Target, an HK97 gp10 family phage protein from Laceyella: MPALVTLQEVKEYLKLDLMSQLEDKVLQHLIAAATAEVEQKHGRGLTYRETVETHSGTGDGKLFLRAYPVVSISSVTVNGAEVPPSAYRVEKHTGILHGAWPAGVDNISVSYKAGYWTDFQNPPPSMDIPMIPMDLKHECLELVAYLYENRGGVR

Starting binder, a 66-residue minibinder: MKYSVKELREMIEEAFKSGSGFLILDAILNALREAMEQADAEEAKELDKLLSEFMEKFEKYLESQQ

Structure prediction before any mutation:
């Protein structure tokens, strides 16, 4: 699963032995927990992902995607029928998908790629994928460090 | 609804006046999106304009962080 920070970054931040794998499973668990908490706090998906969302149309011209910045829209269906790309436009930074969205219950499906590349040790698969802002990555590192230092303590 | 259009405008003005970083600006973006989801037709027009104004400045901020 994508994470806001890498195992190596956490070890460097905590000043742990980069060669030791003794705590890798614990650290990976803390990384996953911290990533989930930061995404929940910010109310959106942040790590780069390919995902499918179901939305209920309101007859309004806007849908609000749950992860952004958007990299690309792979497909859109309305009532089971594919919509040509010329019929919609995404505001990538806001995740707002403009189009004709007929009223319905779970009648719109959007397949798309969104989020930030978070692994500074490896290049992203595409130039279009934005790098994560450093203060957001730092927020996650601080949370992992907190959890690590308190993992055996009183809750 | 958490914030009025007036409150969001004031938050945006204060954030850029004080040189706020990504976390504050992103929180304002999320508040703008939430407000747009709950807005009536008149509020939505005002929020569209406000979002456009905010994004022009936020995109410049993001470029400066490279």
């Amino acid at each position: 699963m994508p994470a806001l920070v890498t195992l190596q970054e956490v070890k460097e931040y905590l000043k742990l032995d980069l060669m030791s794998q003794l705590e890798d499973k614990v650290l990976q668990h803390l990384i996953a927990a911290a990533t989930a908490e930061v995404e929940q706090k910010h109310g959106r998906g942040l790590t780069y992902r390919e995902t499918v969302e179901t939305h209920s149309g309101t007859g309004d011209g806007k849908l609000f995607l749950r992860a952004y910045p958007v990299v690309s829209i792979s497909s859109v269906t309305v009532n089971g029928a594919e919509v040509p790309p010329s019929a919609y436009r995404v505001e990538k930074h806001t995740g707002i998908l403009h189009g004709a969205w007929p009223a319905g219950v779970d009648n719109i499906s959007v397949s798309y790629k969104a989020g930030y590349w978070t692994d500074f040790q490896n290049p992203p698969p595409s130039m279009d994928i934005p790098m994560i802002p450093m203060d957001l990555k730092h927020e996650c590192l601080e949370l992992v460090a907190y959890l690590y230092e308190n993992r055996g303590g009183v809750r | 609804m958490k914030y009025s259009v007036k409150e969001l405008r004031e938050m945006i003005e204060e954030a850029f006046k004080s040189g706020s970083g990504f976390l504050i600006l992103d929180a304002i973006l999320n508040a703008l999106r939430e407000a747009m989801e709950q807005a009536d037709a008149e509020e939505a027009k005002e929020l569209d304009k406000l979002l456009s104004e905010f994004m022009e400045k936020f995109e410049k901020y993001l470029e400066s962080q490279q």

The binder's second and third helices lie across a target surface running from Lys62 and Phe64, past Tyr68 and Thr94, to Pro133, Asp135 and Leu136. All structures and binding outcomes here are computed, not measured.

Each variant is compared with the parent sequence, the best design so far. Replaced residues belong to the binder, and their contact partners to the target.

## Variant 1

Q: Gly21 grazes Asp135, Asn30 hydrogen-bonds to Tyr68 and the His42 backbone, and Met36 packs against Lys62, Phe64 and Ile96. Are p.Gly21Arg, p.Asn30His and p.Met36Asn predicted to enhance affinity, reduce it or be neutral?

A: Roughly neutral, but the binder docks differently. Arg21 meets target Ala33, His30 brushes Arg151, and Asn36 hydrogen-bonds to Glu23. The parent sequence stays.

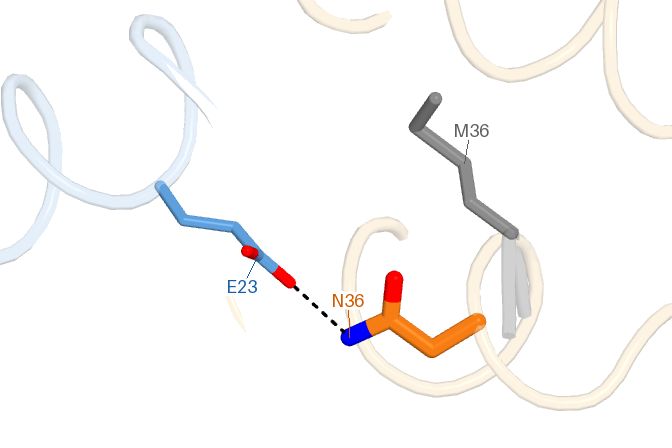
p.Met36Asn near target Glu23, with the old binder overlaid on the new pose (old side chain gray, new orange, target blue). Dashes in these pictures mark polar contacts in a single prediction; some don't hold up in repeat predictions, and the text doesn't count them.

## Variant 2

Q: Phe22 contacts Pro133, Asp135 and Leu136, Glu37 touches Phe64, and Asp48 salt-bridges to Lys62. Is predicted binding better or worse after p.Phe22Lys, p.Glu37Pro and p.Asp48Pro?

A: Worse, with no reliable pose. The prolines probably disrupt both contacting helices.

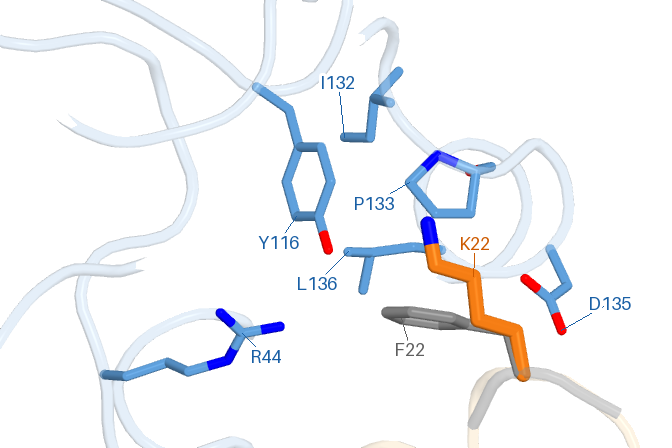
p.Phe22Lys overlaid on the parent pose, near target Pro133 and Leu136.

## Variant 3

Q: Asn30 bonds to His42 and Tyr68, Asp40 has no steady partner, and Glu59 touches His93. Do p.Asn30Gln, p.Asp40Asn and p.Glu59Ile make the modelled binder less sticky?

A: Yes, less sticky. Its placement is uncertain, so contacts cannot explain why.

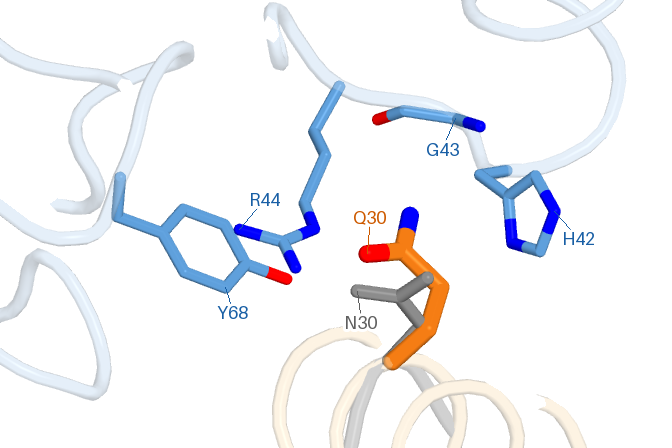
p.Asn30Gln overlaid on the parent pose, near target His42 and Tyr68.

## Variant 4

Q: Gly21 grazes Asp135, while Arg33 packs against Phe64, Tyr68 and Thr94 and hydrogen-bonds to the Leu65 and Thr94 backbones. How would you classify the predicted effect of p.Gly21Lys and p.Arg33Ser?

A: Detrimental, and no convincing complex emerges. Serine is probably too short to reach arginine's partners.

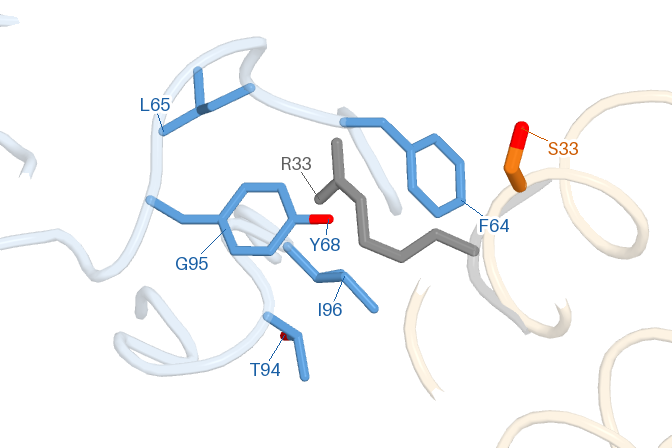
p.Arg33Ser overlaid on the parent pose, near target Leu65 and Thr94.

## Variant 5

Q: Phe22 rests on Pro133 and Leu136, Glu37 on Phe64, and Glu59 on His93. Should we expect better or worse binding after p.Phe22Lys, p.Glu37Gln and p.Glu59Lys?

A: Worse, without a dependable pose. Lys22 may cost something even without the prolines, since it brings charge to a nonpolar patch.

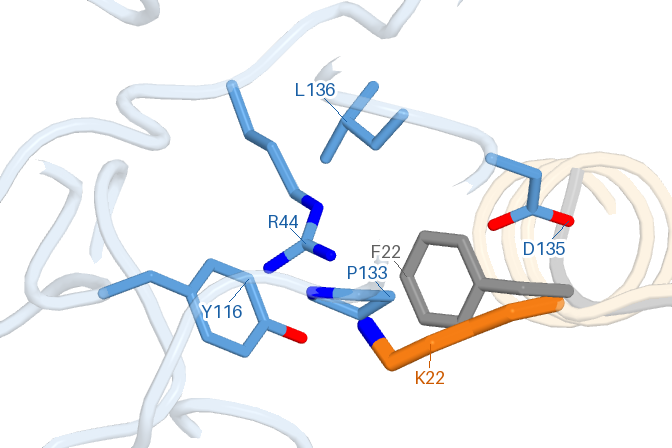
p.Phe22Lys overlaid on the parent pose, near target Tyr116, Pro133 and Leu136.

## Variant 6

Q: Phe22 covers Pro133, Arg33 bonds to Leu65 and Thr94, and Asp48 pairs with Lys62. Does predicted stickiness fall with p.Phe22Met, p.Arg33Tyr and p.Asp48Gly?

A: Yes, and the docking is unresolved. Glycine cannot form the salt bridge, and tyrosine is unlikely to reproduce arginine's hydrogen bonds.

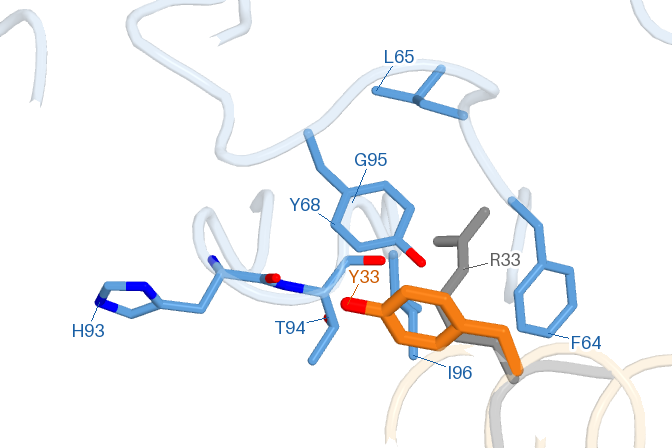
p.Arg33Tyr overlaid on the parent pose, near target Phe64 and Tyr68.

## Variant 7

Q: Leu23 touches Leu136 and Glu139, with a backbone hydrogen bond to Asp135. Arg33 lies against Tyr68, and Met55 against His93 and Thr94. Are p.Leu23Thr, p.Arg33Tyr and p.Met55Asn predicted to be enhancing, neutral or detrimental?

A: Detrimental, with no clear binding mode. Besides losing arginine, the binder trades nonpolar side chains for smaller polar ones, plausibly loosening the packing.

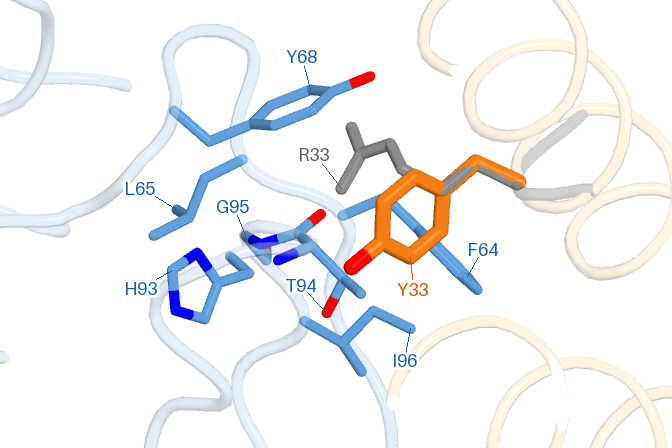
p.Arg33Tyr overlaid on the parent pose, near target His93 and Thr94.

## Variant 8

Q: Leu23 touches Leu136, Asn30 bonds to His42 and Tyr68, and Glu59 meets His93. Would modelled binding be better or worse after p.Leu23Phe, p.Asn30Asp and p.Glu59Leu?

A: Worse, and the pose is unreliable. One possible cause is that aspartate, unlike asparagine, cannot donate a hydrogen bond to a backbone carbonyl.

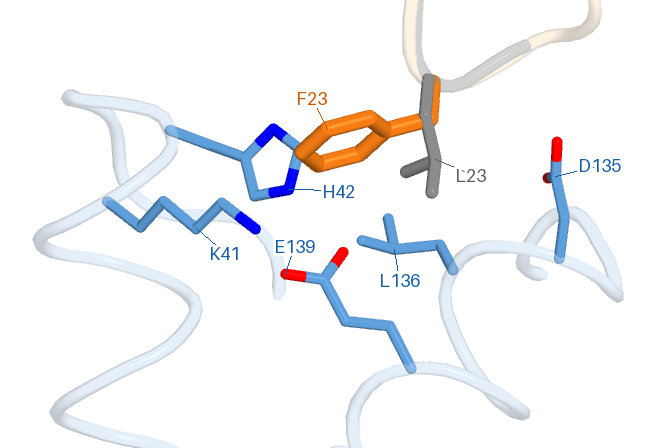
p.Leu23Phe overlaid on the parent pose, near target His42 and Leu136.

## Variant 9

Q: Val5 has no steady partner, Leu23 contacts Leu136 and Glu139, and Leu51 sits on Thr94. Is a binder with p.Val5Ala, p.Leu23Tyr and p.Leu51Arg predicted to be less sticky?

A: Yes, and it finds no settled position. Arginine may be poorly suited to leucine's snug contact with Thr94.

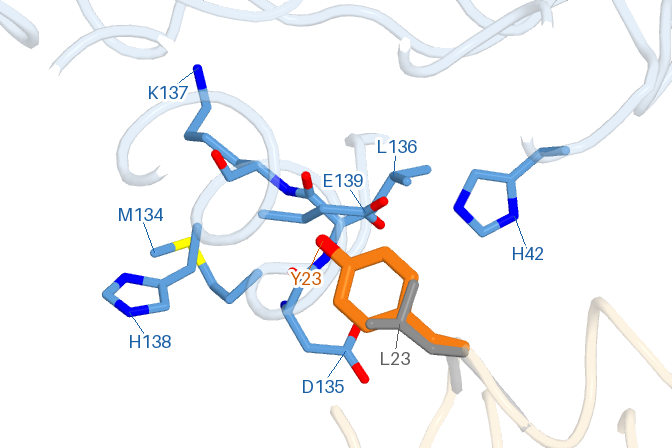
p.Leu23Tyr overlaid on the parent pose, near target Asp135 and Glu139.

## Variant 10

Q: Leu23 packs against Leu136, while Arg33 and Glu37 share Phe64. Classify the predicted effect of p.Leu23Ser, p.Arg33Ile and p.Glu37Asp.

A: Detrimental, with no trustworthy pose. All three side chains shorten, probably leaving gaps.

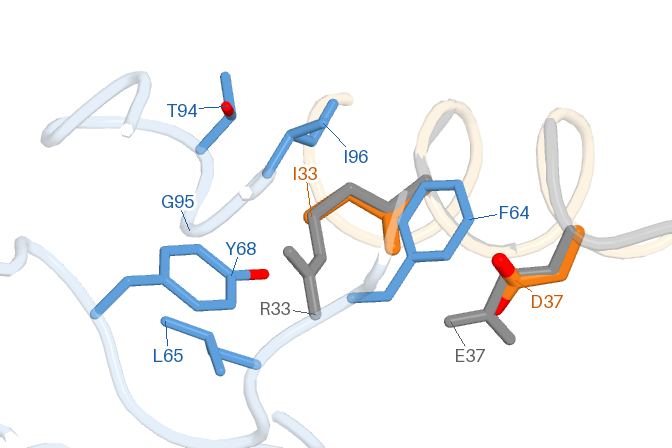
p.Arg33Ile and p.Glu37Asp overlaid on the parent pose, near target Phe64 and Tyr68.

## Variant 11

Q: Phe22 lies on Pro133 and Leu136, and Arg33 bonds to Leu65 and Thr94. Is binding expected to improve or worsen after p.Phe22Tyr and p.Arg33Phe?

A: To worsen, and the complex is poorly defined. Phenylalanine offers bulk at position 33 but no side-chain hydrogen bonds, which may matter.

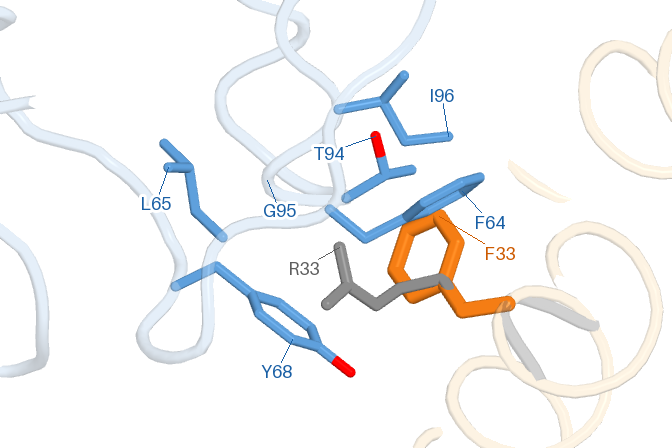
p.Arg33Phe overlaid on the parent pose, near target Leu65 and Thr94.

## Variant 12

Q: Leu29 packs against Tyr68 and Thr94, Met36 against Lys62, Phe64 and Ile96, and Tyr61 grazes Asp135. Do p.Leu29Trp, p.Met36Glu and p.Tyr61Arg lower predicted stickiness?

A: Yes, leaving the placement in doubt. Tryptophan may crowd its spot, and glutamate puts charge beside nonpolar Phe64 and Ile96.

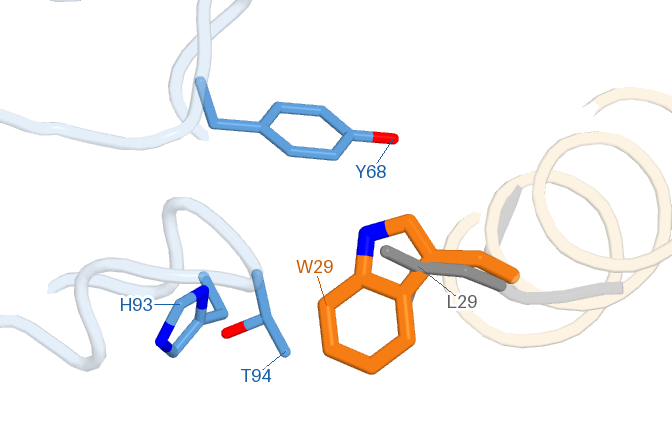
p.Leu29Trp overlaid on the parent pose, near target Tyr68 and Thr94.

## Variant 13

Q: Arg33, Leu51 and Met55 all touch Thr94. Are p.Arg33Met, p.Leu51Phe and p.Met55Phe enhancing, neutral or detrimental for computed affinity?

A: Detrimental, with no credible pose. Methionine lacks arginine's hydrogen-bond donors, and the added rings may crowd Thr94.

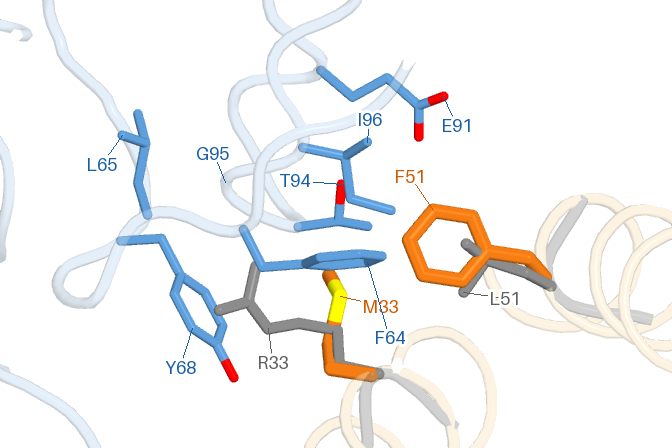
p.Arg33Met and p.Leu51Phe overlaid on the parent pose, near target Thr94 and Ile96.

## Variant 14

Q: Leu23 contacts Asp135, Leu136 and Glu139, and Glu37 touches Phe64. Is predicted binding better or worse after p.Leu23Phe and p.Glu37Tyr?

A: Far better, and this becomes the parent sequence. Phe23 packs against Lys41 and His42 instead, and Tyr37 against Phe64. Binder Phe22 gives up packing on Asp135 but gains His42 and Leu46, while binder Tyr61 hydrogen-bonds to Asp135.

The new rings probably cover more surface at both ends of the helix, though neither replacement is tested alone. Phe23 also appears in variant 8, so its benefit, if any, depends on context.

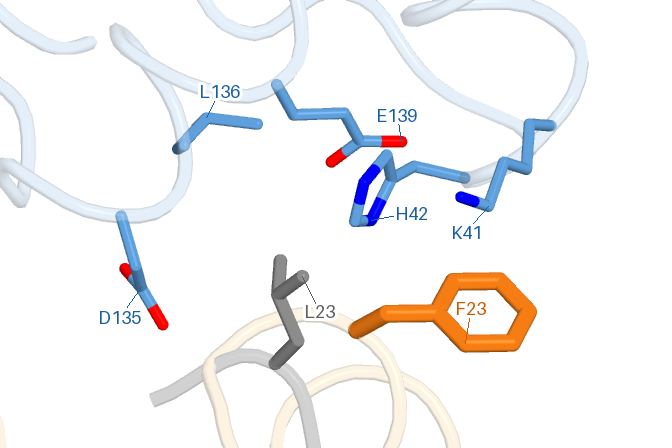
p.Leu23Phe near target Lys41, His42 and Leu136.

## Variant 15

Q: Asn30 now only brushes Tyr68, Ala44 has no steady partner, and Glu59 touches His93. Do p.Asn30Gln, p.Ala44Gln and p.Glu59Leu make the modelled binder less sticky?

A: No, stickier, and all three carry forward into the parent sequence. Gln30 hydrogen-bonds to the His42 backbone, Gln44 bonds to Lys62, and Leu59 packs against His93.

Glutamine's reach plausibly helps at both positions. Gln30 and Leu59 appear earlier in weaker variants (3 and 8), so the background and accompanying replacements seem to matter.

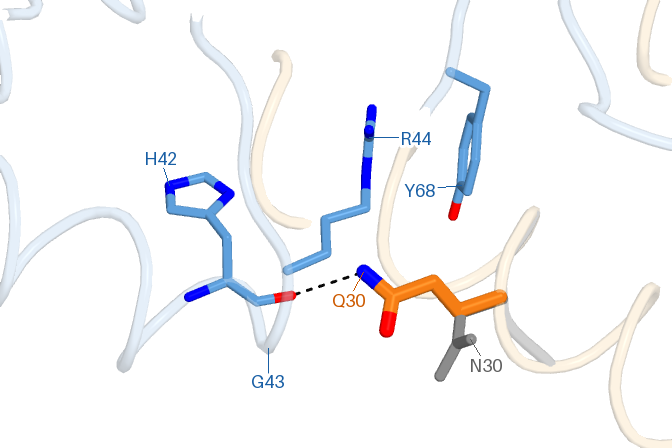
p.Asn30Gln near target His42 and Tyr68.

## Variant 16

Q: Tyr37 packs against Phe64, while Ser20 and Glu43 have no steady partners. How would you classify the predicted effect of p.Ser20Ala, p.Tyr37Gln and p.Glu43Gln?

A: Strongly detrimental, with no reliable docking. Losing the ring against Phe64 is the likeliest cause, although the other replacements could affect the fold.

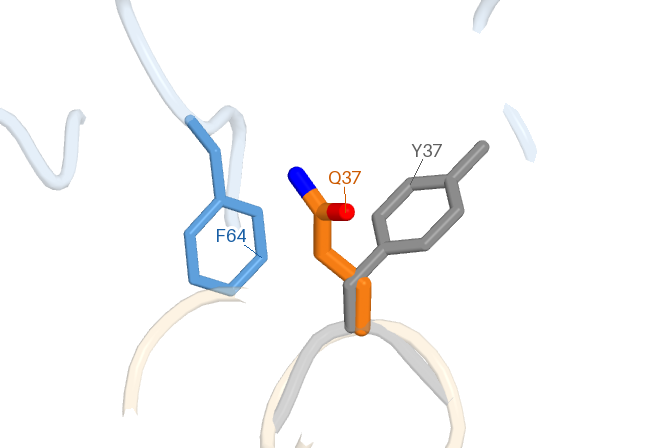
p.Tyr37Gln overlaid on the parent pose, near target Phe64.

## Variant 17

Q: Phe23 rests on Lys41 and His42, Leu51 on Thr94, and Met55 on His93 and Thr94. Should we expect better or worse binding after p.Phe23Leu, p.Leu51Lys and p.Met55Leu?

A: Far worse, and the pose becomes uncertain. Removing the ring may weaken one patch while charge at position 51, as in variant 9, disturbs another.

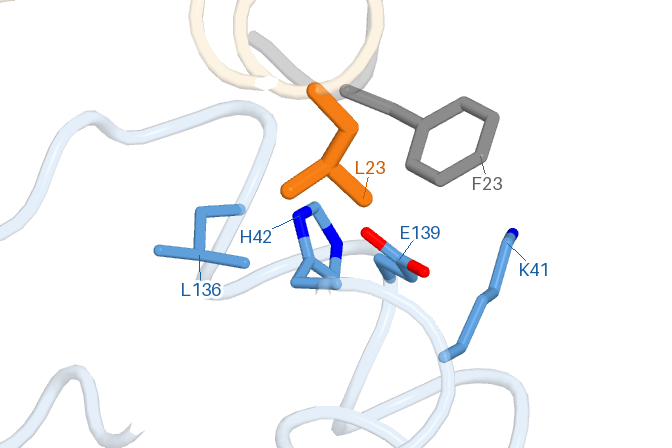
p.Phe23Leu overlaid on the parent pose, near target Lys41 and His42.

## Variant 18

Q: Phe22 nestles among His42, Leu46, Tyr116, Pro133 and Leu136, and Met55 touches His93 and Thr94. Gln65 packs against Pro133 and Asp135 and hydrogen-bonds to the Met134 and Asp135 backbones. Does predicted stickiness fall with p.Phe22Leu, p.Met55Phe and p.Gln65Val?

A: Yes, sharply, and no convincing pose remains. Leucine may underfill the pocket, and valine lacks glutamine's polar tip.

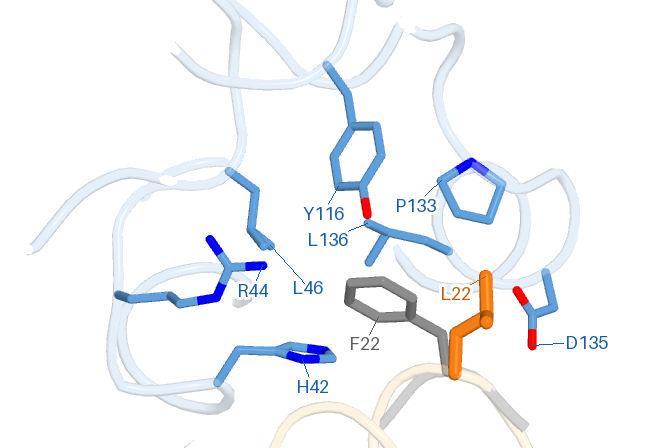
p.Phe22Leu overlaid on the parent pose, near target Leu46, Tyr116 and Pro133.

## The resulting design

Variant 15 is the best overall. It carries p.Leu23Phe, p.Asn30Gln, p.Glu37Tyr, p.Ala44Gln and p.Glu59Leu, has a confidently modelled interface, and is predicted to bind far better than the start.

Final sequence: MKYSVKELREMIEEAFKSGSGFFILDAILQALREAMYQADAEEQKELDKLLSEFMEKFLKYLESQQ

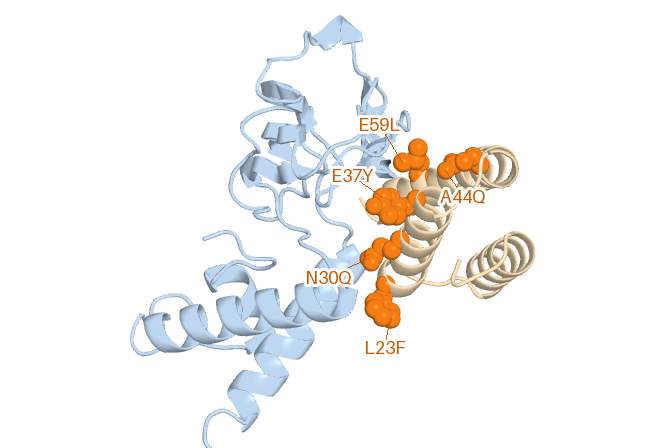
The final complex, with the target pale blue, the binder pale orange and replaced side chains as orange spheres.

## What this target wants

Because replacements always come in groups, single-position preferences are inferences. The predictions favor aromatic rings at both ends of the binder's second helix: Phe22 in the pocket around target Leu46 and Pro133, Phe23 against Lys41 and His42, and Tyr37 against Phe64. Between them, they favor Arg33, which combines packing with hydrogen bonds to the target backbone. Every variant replacing Phe22 or Arg33 is predicted to bind worse.

Flexible nonpolar side chains at binder positions 29, 36, 51, 55 and 59 suit the surface around target Phe64, Tyr68, His93 and Thr94. Polar partners complete the interface: binder Asp26 for target Arg44, Gln30 for the His42 backbone, Gln44 and Asp48 for Lys62, and Tyr61 and Gln65 for Asp135.

The predictions argue against prolines within the helices, charges at binder positions 22, 36 and 51, and extra bulk around target Thr94.